# Side-chain recognition between a minibinder and a thioredoxin

The target was a thioredoxin from Actinomycetota, and the starting design was a helical minibinder of 63 residues. All structures and binding effects described here were predicted by computation; none was measured.

Target sequence: MDVKTEDFQRAVIERSHELPVVVDFWAAWCAPCRMLGPALEGEAAKREGLLELVKLDVDAEPEIAARYGIQSIPTVVAFRDGEPLTGFIGARPPRAVGEFFDEHVVEQARGVGPAAAVDSDATVMEVSL

Starting design: NDERFMREFFAIAREWVREYGKEILETIEKGFANAAAYFLEQGNKEAAKRLARRYEEFLRELQ

A model of the two together, with the target as the first chain:
């Protein structure tokens, strides 16, 4: 589901009080984002009811991206109880995405901010907001 | 630019195949379809053709 600025409060912040909401910060021109998207979708589908996956286009919704300090994409941030819980930066294959979902999102383990747990092997693109 | 996009796309694809074997190809194909749609929506048929040509080359390299 693509989330716009007008829907972010309801679809992410408020919804995250019911279950974790994972936000994929991406852009159309971002090659790694195009690879990560299907991986996120496939792994989230396996965990239906345990988390929700939404997508936020940083070019279309720059205010939200700026609010959370998104400086490179793809960036994935899981929200819980209205706050960033954990996240990662860069494209990851499905197995690594699944491990992230299980270990850091579904278990509500230790929260890590959006800039933590950077996979240095992942390709990122700078965001100009 | 288109060339940077394609270089980065296939660098990731090759890395994923190296780490996870050919079973990852279904996910890579979805990524390719996503990228192709982007170029076509931009009206950039030349970039879409280059992407498709490089995807065929990538698949041949796995043979």
């Amino acid at each position: 589901m693509d989330v716009k600025t007008e829907d972010f409060q309801r679809a992410v912040i408020e919804r995250s009080h019911e279950l974790p909401v994972v936000v994929d910060f991406w852009a159309a021109w971002c090659a790694p984002c195009r690879m990560l998207g299907p991986a996120l979708e496939g792994e989230a589908a396996k965990r239906e009811g345990l988390l929700e996956l939404v997508k936020l286009d940083v070019d279309a919704e720059p205010e939200i991206a700026a609010r959370y300090g998104i400086q490179s994409i793809p960036t994935v941030v899981a929200f819980r109880d209205g706050e960033p819980l954990t996240g990662f930066i860069g494209a990851r294959p499905p197995r690594a995405v699944g491990e992230f979902f299980d270990e850091h999102v579904v278990e509500q383990a230790r929260g890590v901010g959006p800039a933590a747990a950077v996979d240095s092997d992942a390709t990122v693109m700078e965001v100009s907001l | 630019n288109d060339e940077r996009f394609m270089r980065e796309f296939f660098a990731i694809a090759r890395e994923w195949v190296r780490e996870y074997g050919k079973e990852i190809l279904e996910t890579i194909e979805k990524g390719f379809a996503n990228a192709a749609a982007y170029f076509l929506e931009q009206g950039n048929k030349e970039a879409a053709k280059r992407l498709a040509r490089r995807y065929e080359e990538f698949l041949r390299e796995l043979q």

Two binder helices lay across the target. From the first, Phe5 rested against target Trp29, Cys30, Ala31 and Arg34, while Phe9, Ile12 and Trp16 gathered around target Met35. Trp16 and Tyr20 also reached the target stretch from Ala91 to Arg95. From the second, Ile24 and Thr27 met target Pro94, Ile28 met Met35, Lys30 met Pro38, Asn34 hydrogen-bonded to Arg34, and Tyr38 covered Ala28 and Trp29.

Each mutation was made in the binder and judged against the parent sequence, the best design up to that point.

## 1. Mutant G31I

The G31I variant had lower predicted affinity than the parent sequence and was set aside. Gly31, in the binder's second helix, had only grazed target Arg34, Met35 and Pro38. The mutant could not be placed reliably on the target, suggesting that a branched side chain lacked room there.

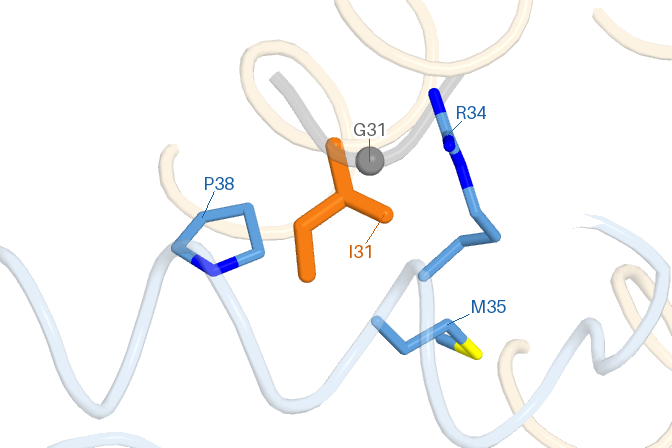
G31I beside target Arg34, Met35 and Pro38, with the old side chain gray, the new one orange and target residues blue. Throughout, dashed lines are the polar contacts of just the one model drawn; a bond that most other predictions lack is treated as absent in the text.

## 2. Mutant E8Q

Predicted binding by the E8Q variant resembled that of the parent sequence. Glu8, in the first helix, had skimmed target Ala31, Pro32, Thr123 and Met125. The neutral glutamine settled against Met125, and binder Asn34 gained a hydrogen bond to the backbone of target Arg34. Removing the charge brought no evident benefit, and Glu8 stayed.

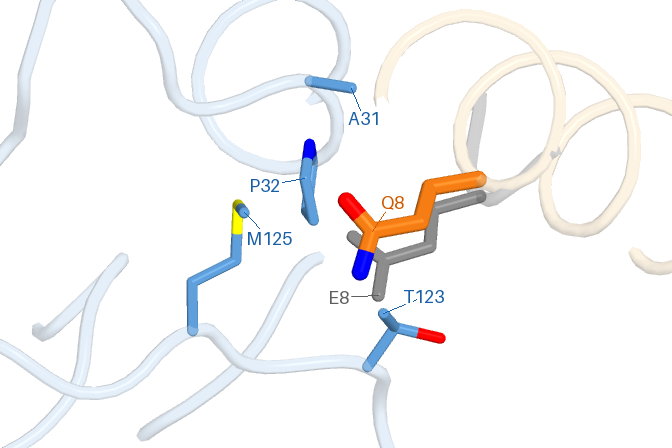
E8Q with target Ala31, Pro32, Thr123 and Met125.

## 3. Mutant F5M

F5M appeared, in the model, to impair binding and was dropped. The ring of Phe5 had lain against target Trp29, Cys30, Ala31 and Arg34, whereas the mutant had no dependable bound arrangement. Methionine is also hydrophobic, but its flexible chain was probably a poor substitute for a rigid, flat ring.

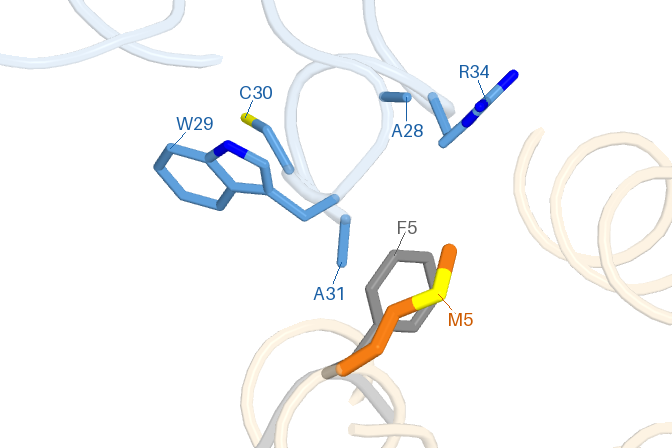
F5M with target Trp29, Cys30, Ala31 and Arg34.

## 4. Mutant I28V

For I28V, the calculation showed essentially no change from the parent sequence. Valine, one carbon smaller, preserved the second helix's contact with target Met35. Binder Ile24 gained target Pro93, while binder Tyr20 lost Arg95. The extra carbon seemed dispensable, although Ile28 was retained.

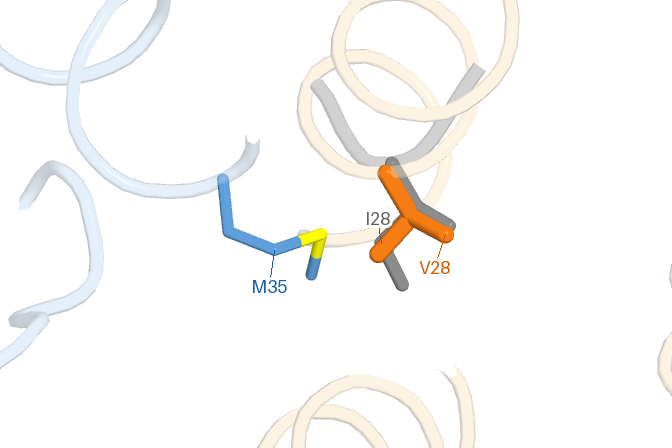
I28V next to target Met35.

## 5. Mutant N34H

The predicted outcome of N34H was a complex of about the same stability. Binder Asn34 had both touched and hydrogen-bonded to target Arg34; histidine leaned on target Pro38 instead. The new contact may have offset the lost ones, and the mutation was not adopted.

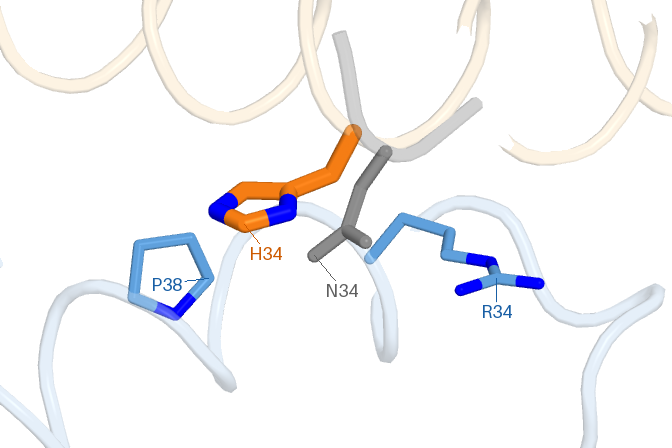
N34H with target Arg34 and Pro38.

## 6. Mutant N34S

N34S greatly improved predicted binding, and this mutant became the parent sequence. Serine kept asparagine's contact and hydrogen bond with target Arg34 and added a second hydrogen bond involving the backbone. Its short side chain may have let the helix approach the arginine more closely while still offering a polar partner.

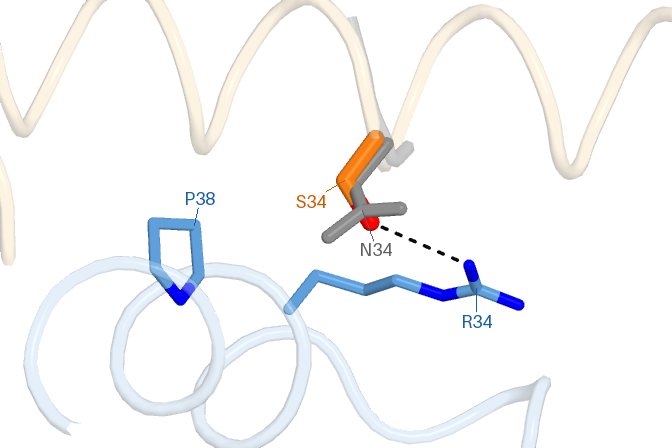
N34S with target Arg34 and Pro38.

## 7. Mutant T27Y

The T27Y variant had far lower computed affinity than the parent sequence and was discarded. Thr27, in the second helix, had fitted against target Ala39 and Pro94; tyrosine kept only Pro94. Binder Trp16 also exchanged target Ala91 for Pro94, hinting that the large ring disturbed the seating of its neighbors.

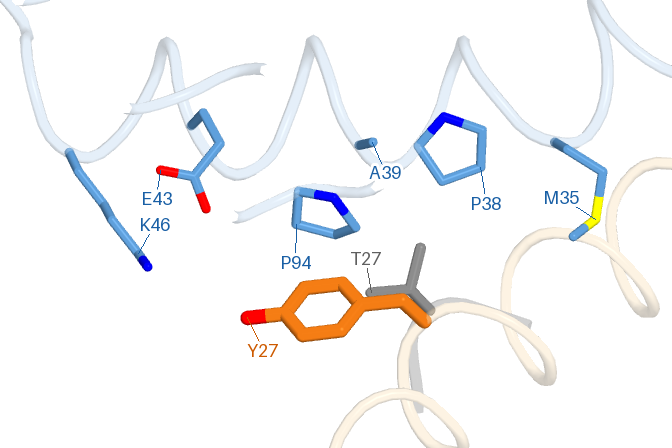
T27Y among target Met35, Pro38, Ala39 and Pro94.

## 8. Mutant F5L

Predicted binding by the F5L variant trailed that of the parent sequence by a wide margin, so Phe5 remained. Leucine still met target Trp29 and Ala31 but did not reach Arg34. Binder Thr27 lost target Ala39, and binder Ile24 gained Pro93. Together with the methionine result, this suggested that the site needed the breadth of an aromatic ring as well as hydrophobicity.

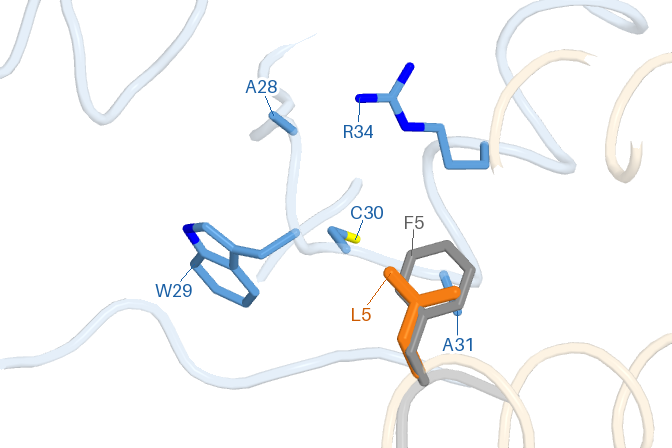
F5L with target Trp29, Ala31 and Arg34.

## 9. Mutant E8K

E8K appeared to improve modelled binding and was carried forward alongside N34S. Glu8 had merely brushed target Ala31 and Pro32. Lysine lay along Pro32 and hydrogen-bonded to the backbone of Thr123 and Glu126, near the target's C-terminus. A long chain ending in a positively charged donor suits backbone carbonyls, which may explain why lysine helped where the shorter, neutral glutamine had not.

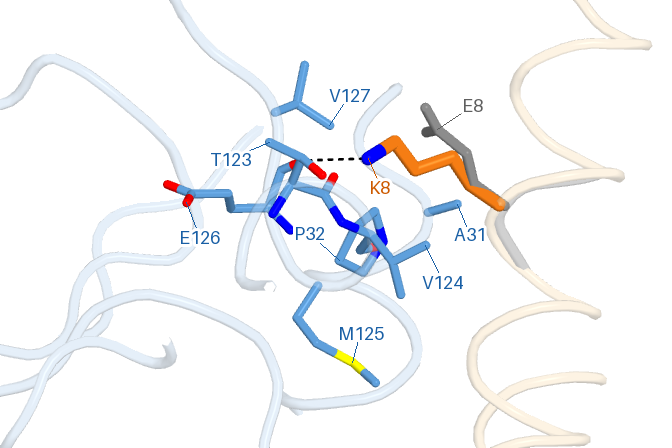
E8K with target Pro32 and the stretch from Thr123 to Val127.

## 10. Mutant T27Y with Lys8 present

In this background, T27Y was predicted to be a large regression from the parent sequence, and Thr27 was kept. Both threonine and tyrosine touched target Pro94, but binder Ser34 lost its backbone hydrogen bond to target Arg34. As before, contacts shifted away from the mutated site, consistent with a ring too bulky for its place.

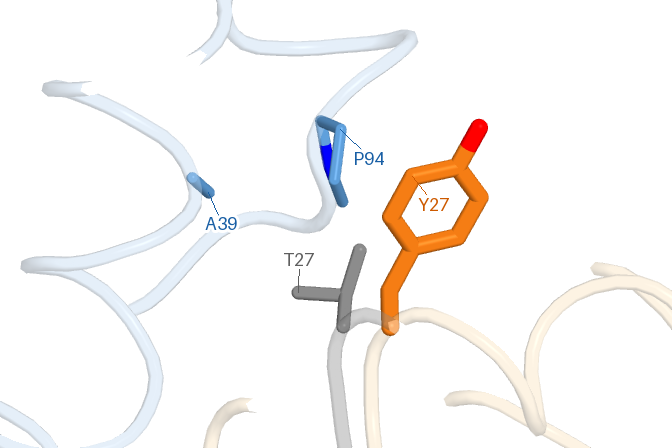
T27Y with target Ala39 and Pro94.

## 11. Mutant G31L

The computed outcome of G31L was a strongly destabilized complex, and it was rejected. Glycine's faint contacts with target Arg34, Met35 and Pro38 gave way to a model with no trustworthy binding pose. Leucine branches farther from the backbone than isoleucine, yet that evidently did not make it fit.

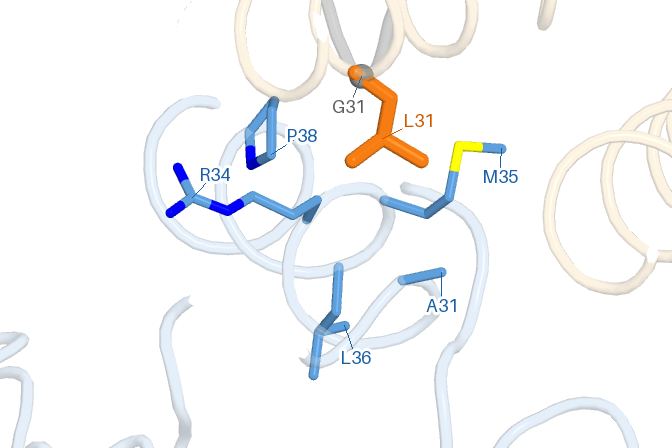
G31L laid onto the earlier design's pose, with target Arg34, Met35 and Pro38.

## 12. Mutant G31V

G31V sharply weakened predicted binding, leaving Gly31 in place. Even valine, the smallest replacement tried opposite target Arg34, Met35 and Pro38, yielded no reliable pose. Glycine's sparse contacts therefore probably marked a point of close approach, with no cavity to fill.

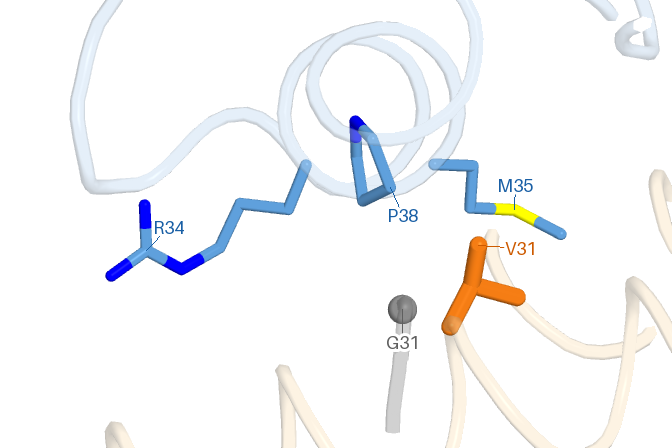
G31V with target Arg34, Met35 and Pro38.

## 13. Mutant F9L

The F9L variant had higher predicted affinity than the parent sequence and replaced it. Phe9, in the first helix, had contacted only target Met35; leucine reached Ala31 as well. Binder Phe32 also came against Met35, although binder Phe5 lost target Arg34. The smaller side chain seemed to permit a snugger hydrophobic cluster around the methionine.

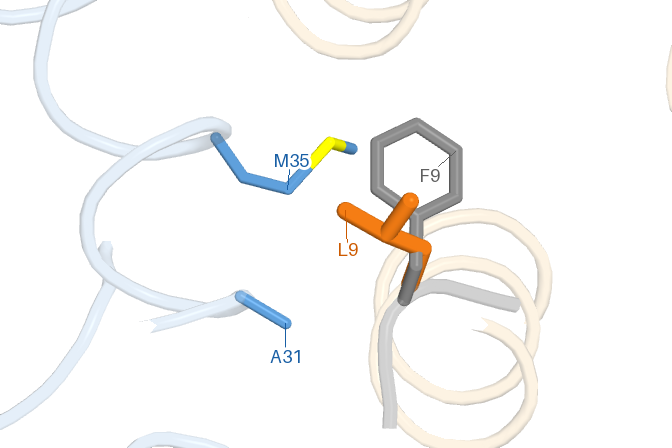
F9L with target Ala31 and Met35.

## 14. Mutant S34D

Predicted binding by the S34D variant fell far short of that of the parent sequence, which was retained. Aspartate might have been expected to pair with target Arg34, but it only touched that residue and lost serine's hydrogen bond. Binder Lys8 also parted from target Pro32, Thr123 and Val127. Opposite charge was apparently no substitute for suitable geometry.

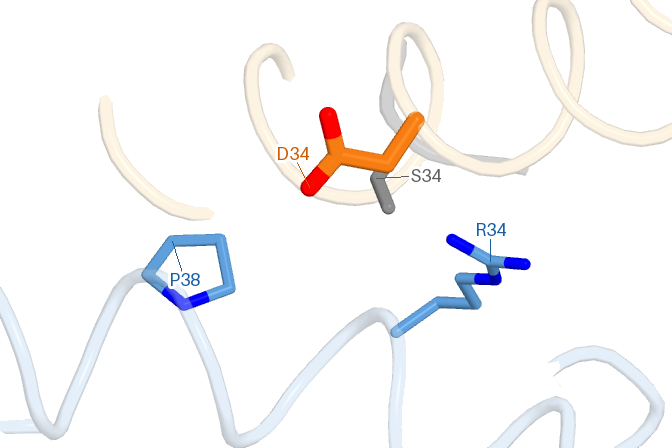
S34D with target Arg34 and Pro38.

## 15. Mutant E23D

E23D appeared to have little effect on computed binding and was not kept. Glu23, early in the second helix, had formed a salt bridge with target Arg95, whereas the shorter aspartate made no lasting target contact. Binder Lys8 lost target Thr123 and Val127, and binder Ile12 lost Met125. The contacts did not explain why these losses cost so little.

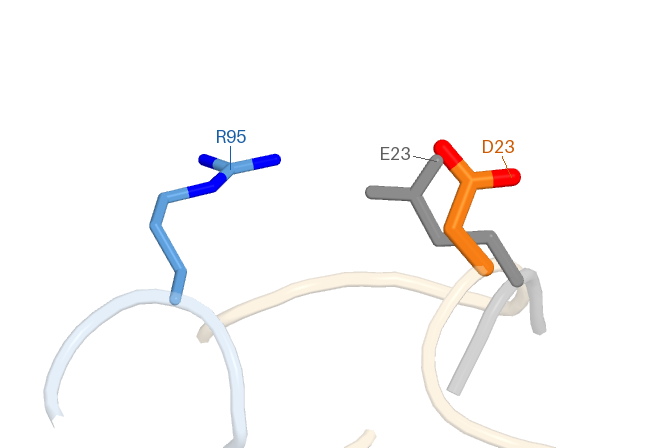
E23D next to target Arg95.

## 16. Mutant S34P

For S34P, the prediction was a steep decline from the parent sequence, and serine stayed. Proline lost the hydrogen bond to target Arg34 and scarcely reached that residue. Lacking both a hydroxyl and a backbone NH, it may also have distorted the helix. Binder Lys8 traded target Thr123 and Val127 for Met125 and backbone hydrogen bonds to Asp121 and Val124, while binder Ile12 lost Met125.

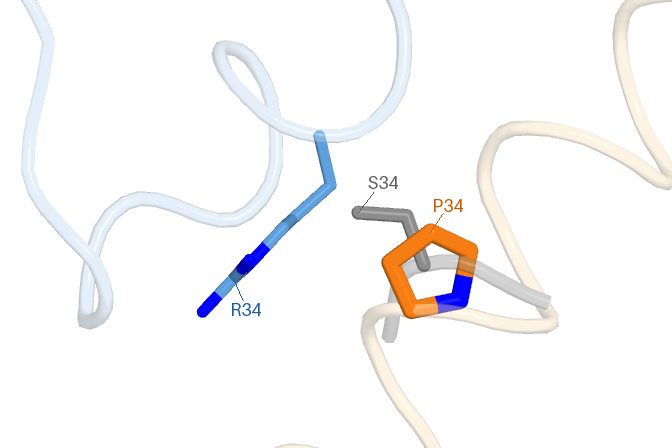
S34P next to target Arg34.

## 17. Mutant Y38S

The predicted outcome of Y38S was a much less stable complex, and it went no further. Tyr38, in the second helix, had covered target Ala28, Trp29 and Arg34; serine offered only a hydrogen bond to Arg34. Binder Ser34 no longer nestled against that arginine, and binder Lys8 lost its bond to target Thr123. The new polar link apparently could not replace a broad aromatic surface.

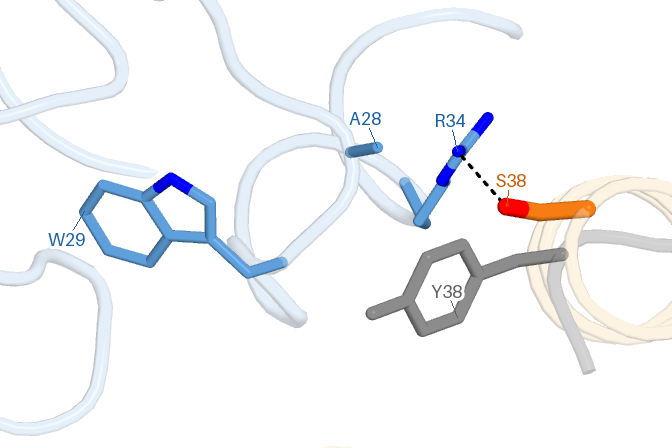
Y38S with target Ala28, Trp29 and Arg34.

## 18. Mutant S34E

S34E severely weakened predicted binding and was set aside. Glutamate gave up serine's interactions with target Arg34 and lay against Pro38, close to target Glu41, where the like charges probably repelled. Binder Lys8 also lost target Pro32 and Thr123. The longer acid seemed to overshoot the arginine.

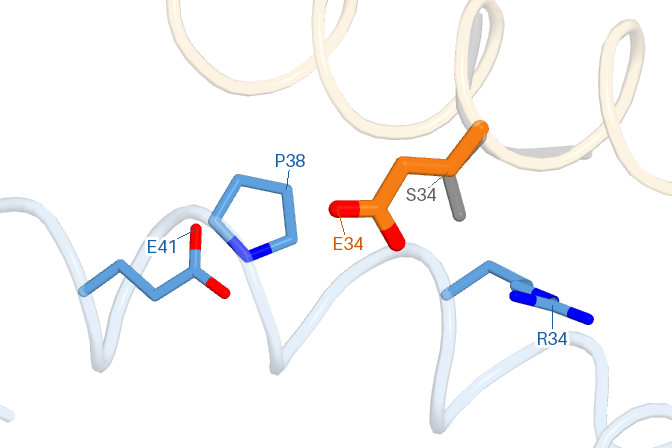
S34E with target Arg34, Pro38 and Glu41.

## 19. Mutant I28L

The I28L variant roughly matched the parent sequence in predicted affinity, and Ile28 remained. Isoleucine had rested against target Met35, which leucine only skimmed. As with valine, the position seemed tolerant of a change in aliphatic shape.

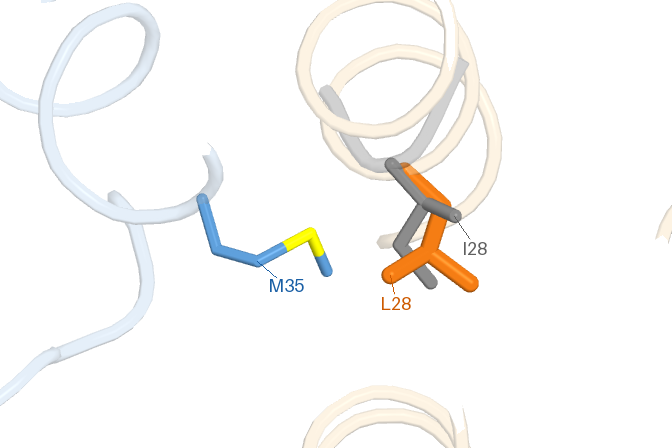
I28L next to target Met35.

## The final design and what the target favors

The best design overall combined N34S, E8K and F9L. It had a confidently modelled interface and was predicted to bind far better than the starting design.

Final design: NDERFMRKLFAIAREWVREYGKEILETIEKGFASAAAYFLEQGNKEAAKRLARRYEEFLRELQ

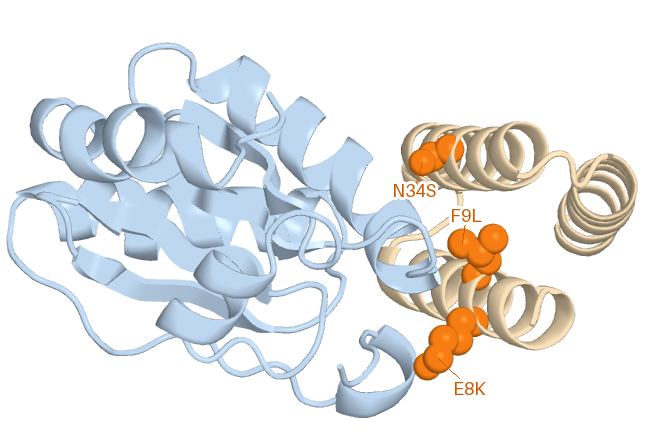
The whole final complex, with the target pale blue, the binder pale orange and the side chains that differ from the start as orange spheres.

The predictions favored a hydrophobic cluster around target Met35, supplied by binder Leu9, Ile12, Trp16, Ile28 and Phe32. Leucine was preferred to phenylalanine at binder position 9, while position 28 accepted isoleucine, valine or leucine. Near target Trp29, they favored aromatic rings at binder positions 5 and 38. Binder Trp16, Tyr20 and Ile24 covered the region around target Pro93, although their roles were not tested by mutation.

Among polar residues, the models favored a small, neutral hydrogen-bonding serine at binder position 34, facing target Arg34, and a lysine at position 8, reaching the target's C-terminal backbone. The salt bridge from binder Glu23 to target Arg95 seemed dispensable.

Where the second helix ran close to the target, the predictions favored small residues: glycine at binder position 31 and threonine at 27. They argued against branched side chains at 31, tyrosine at 27, acids or proline at 34, and giving up the ring at either 5 or 38.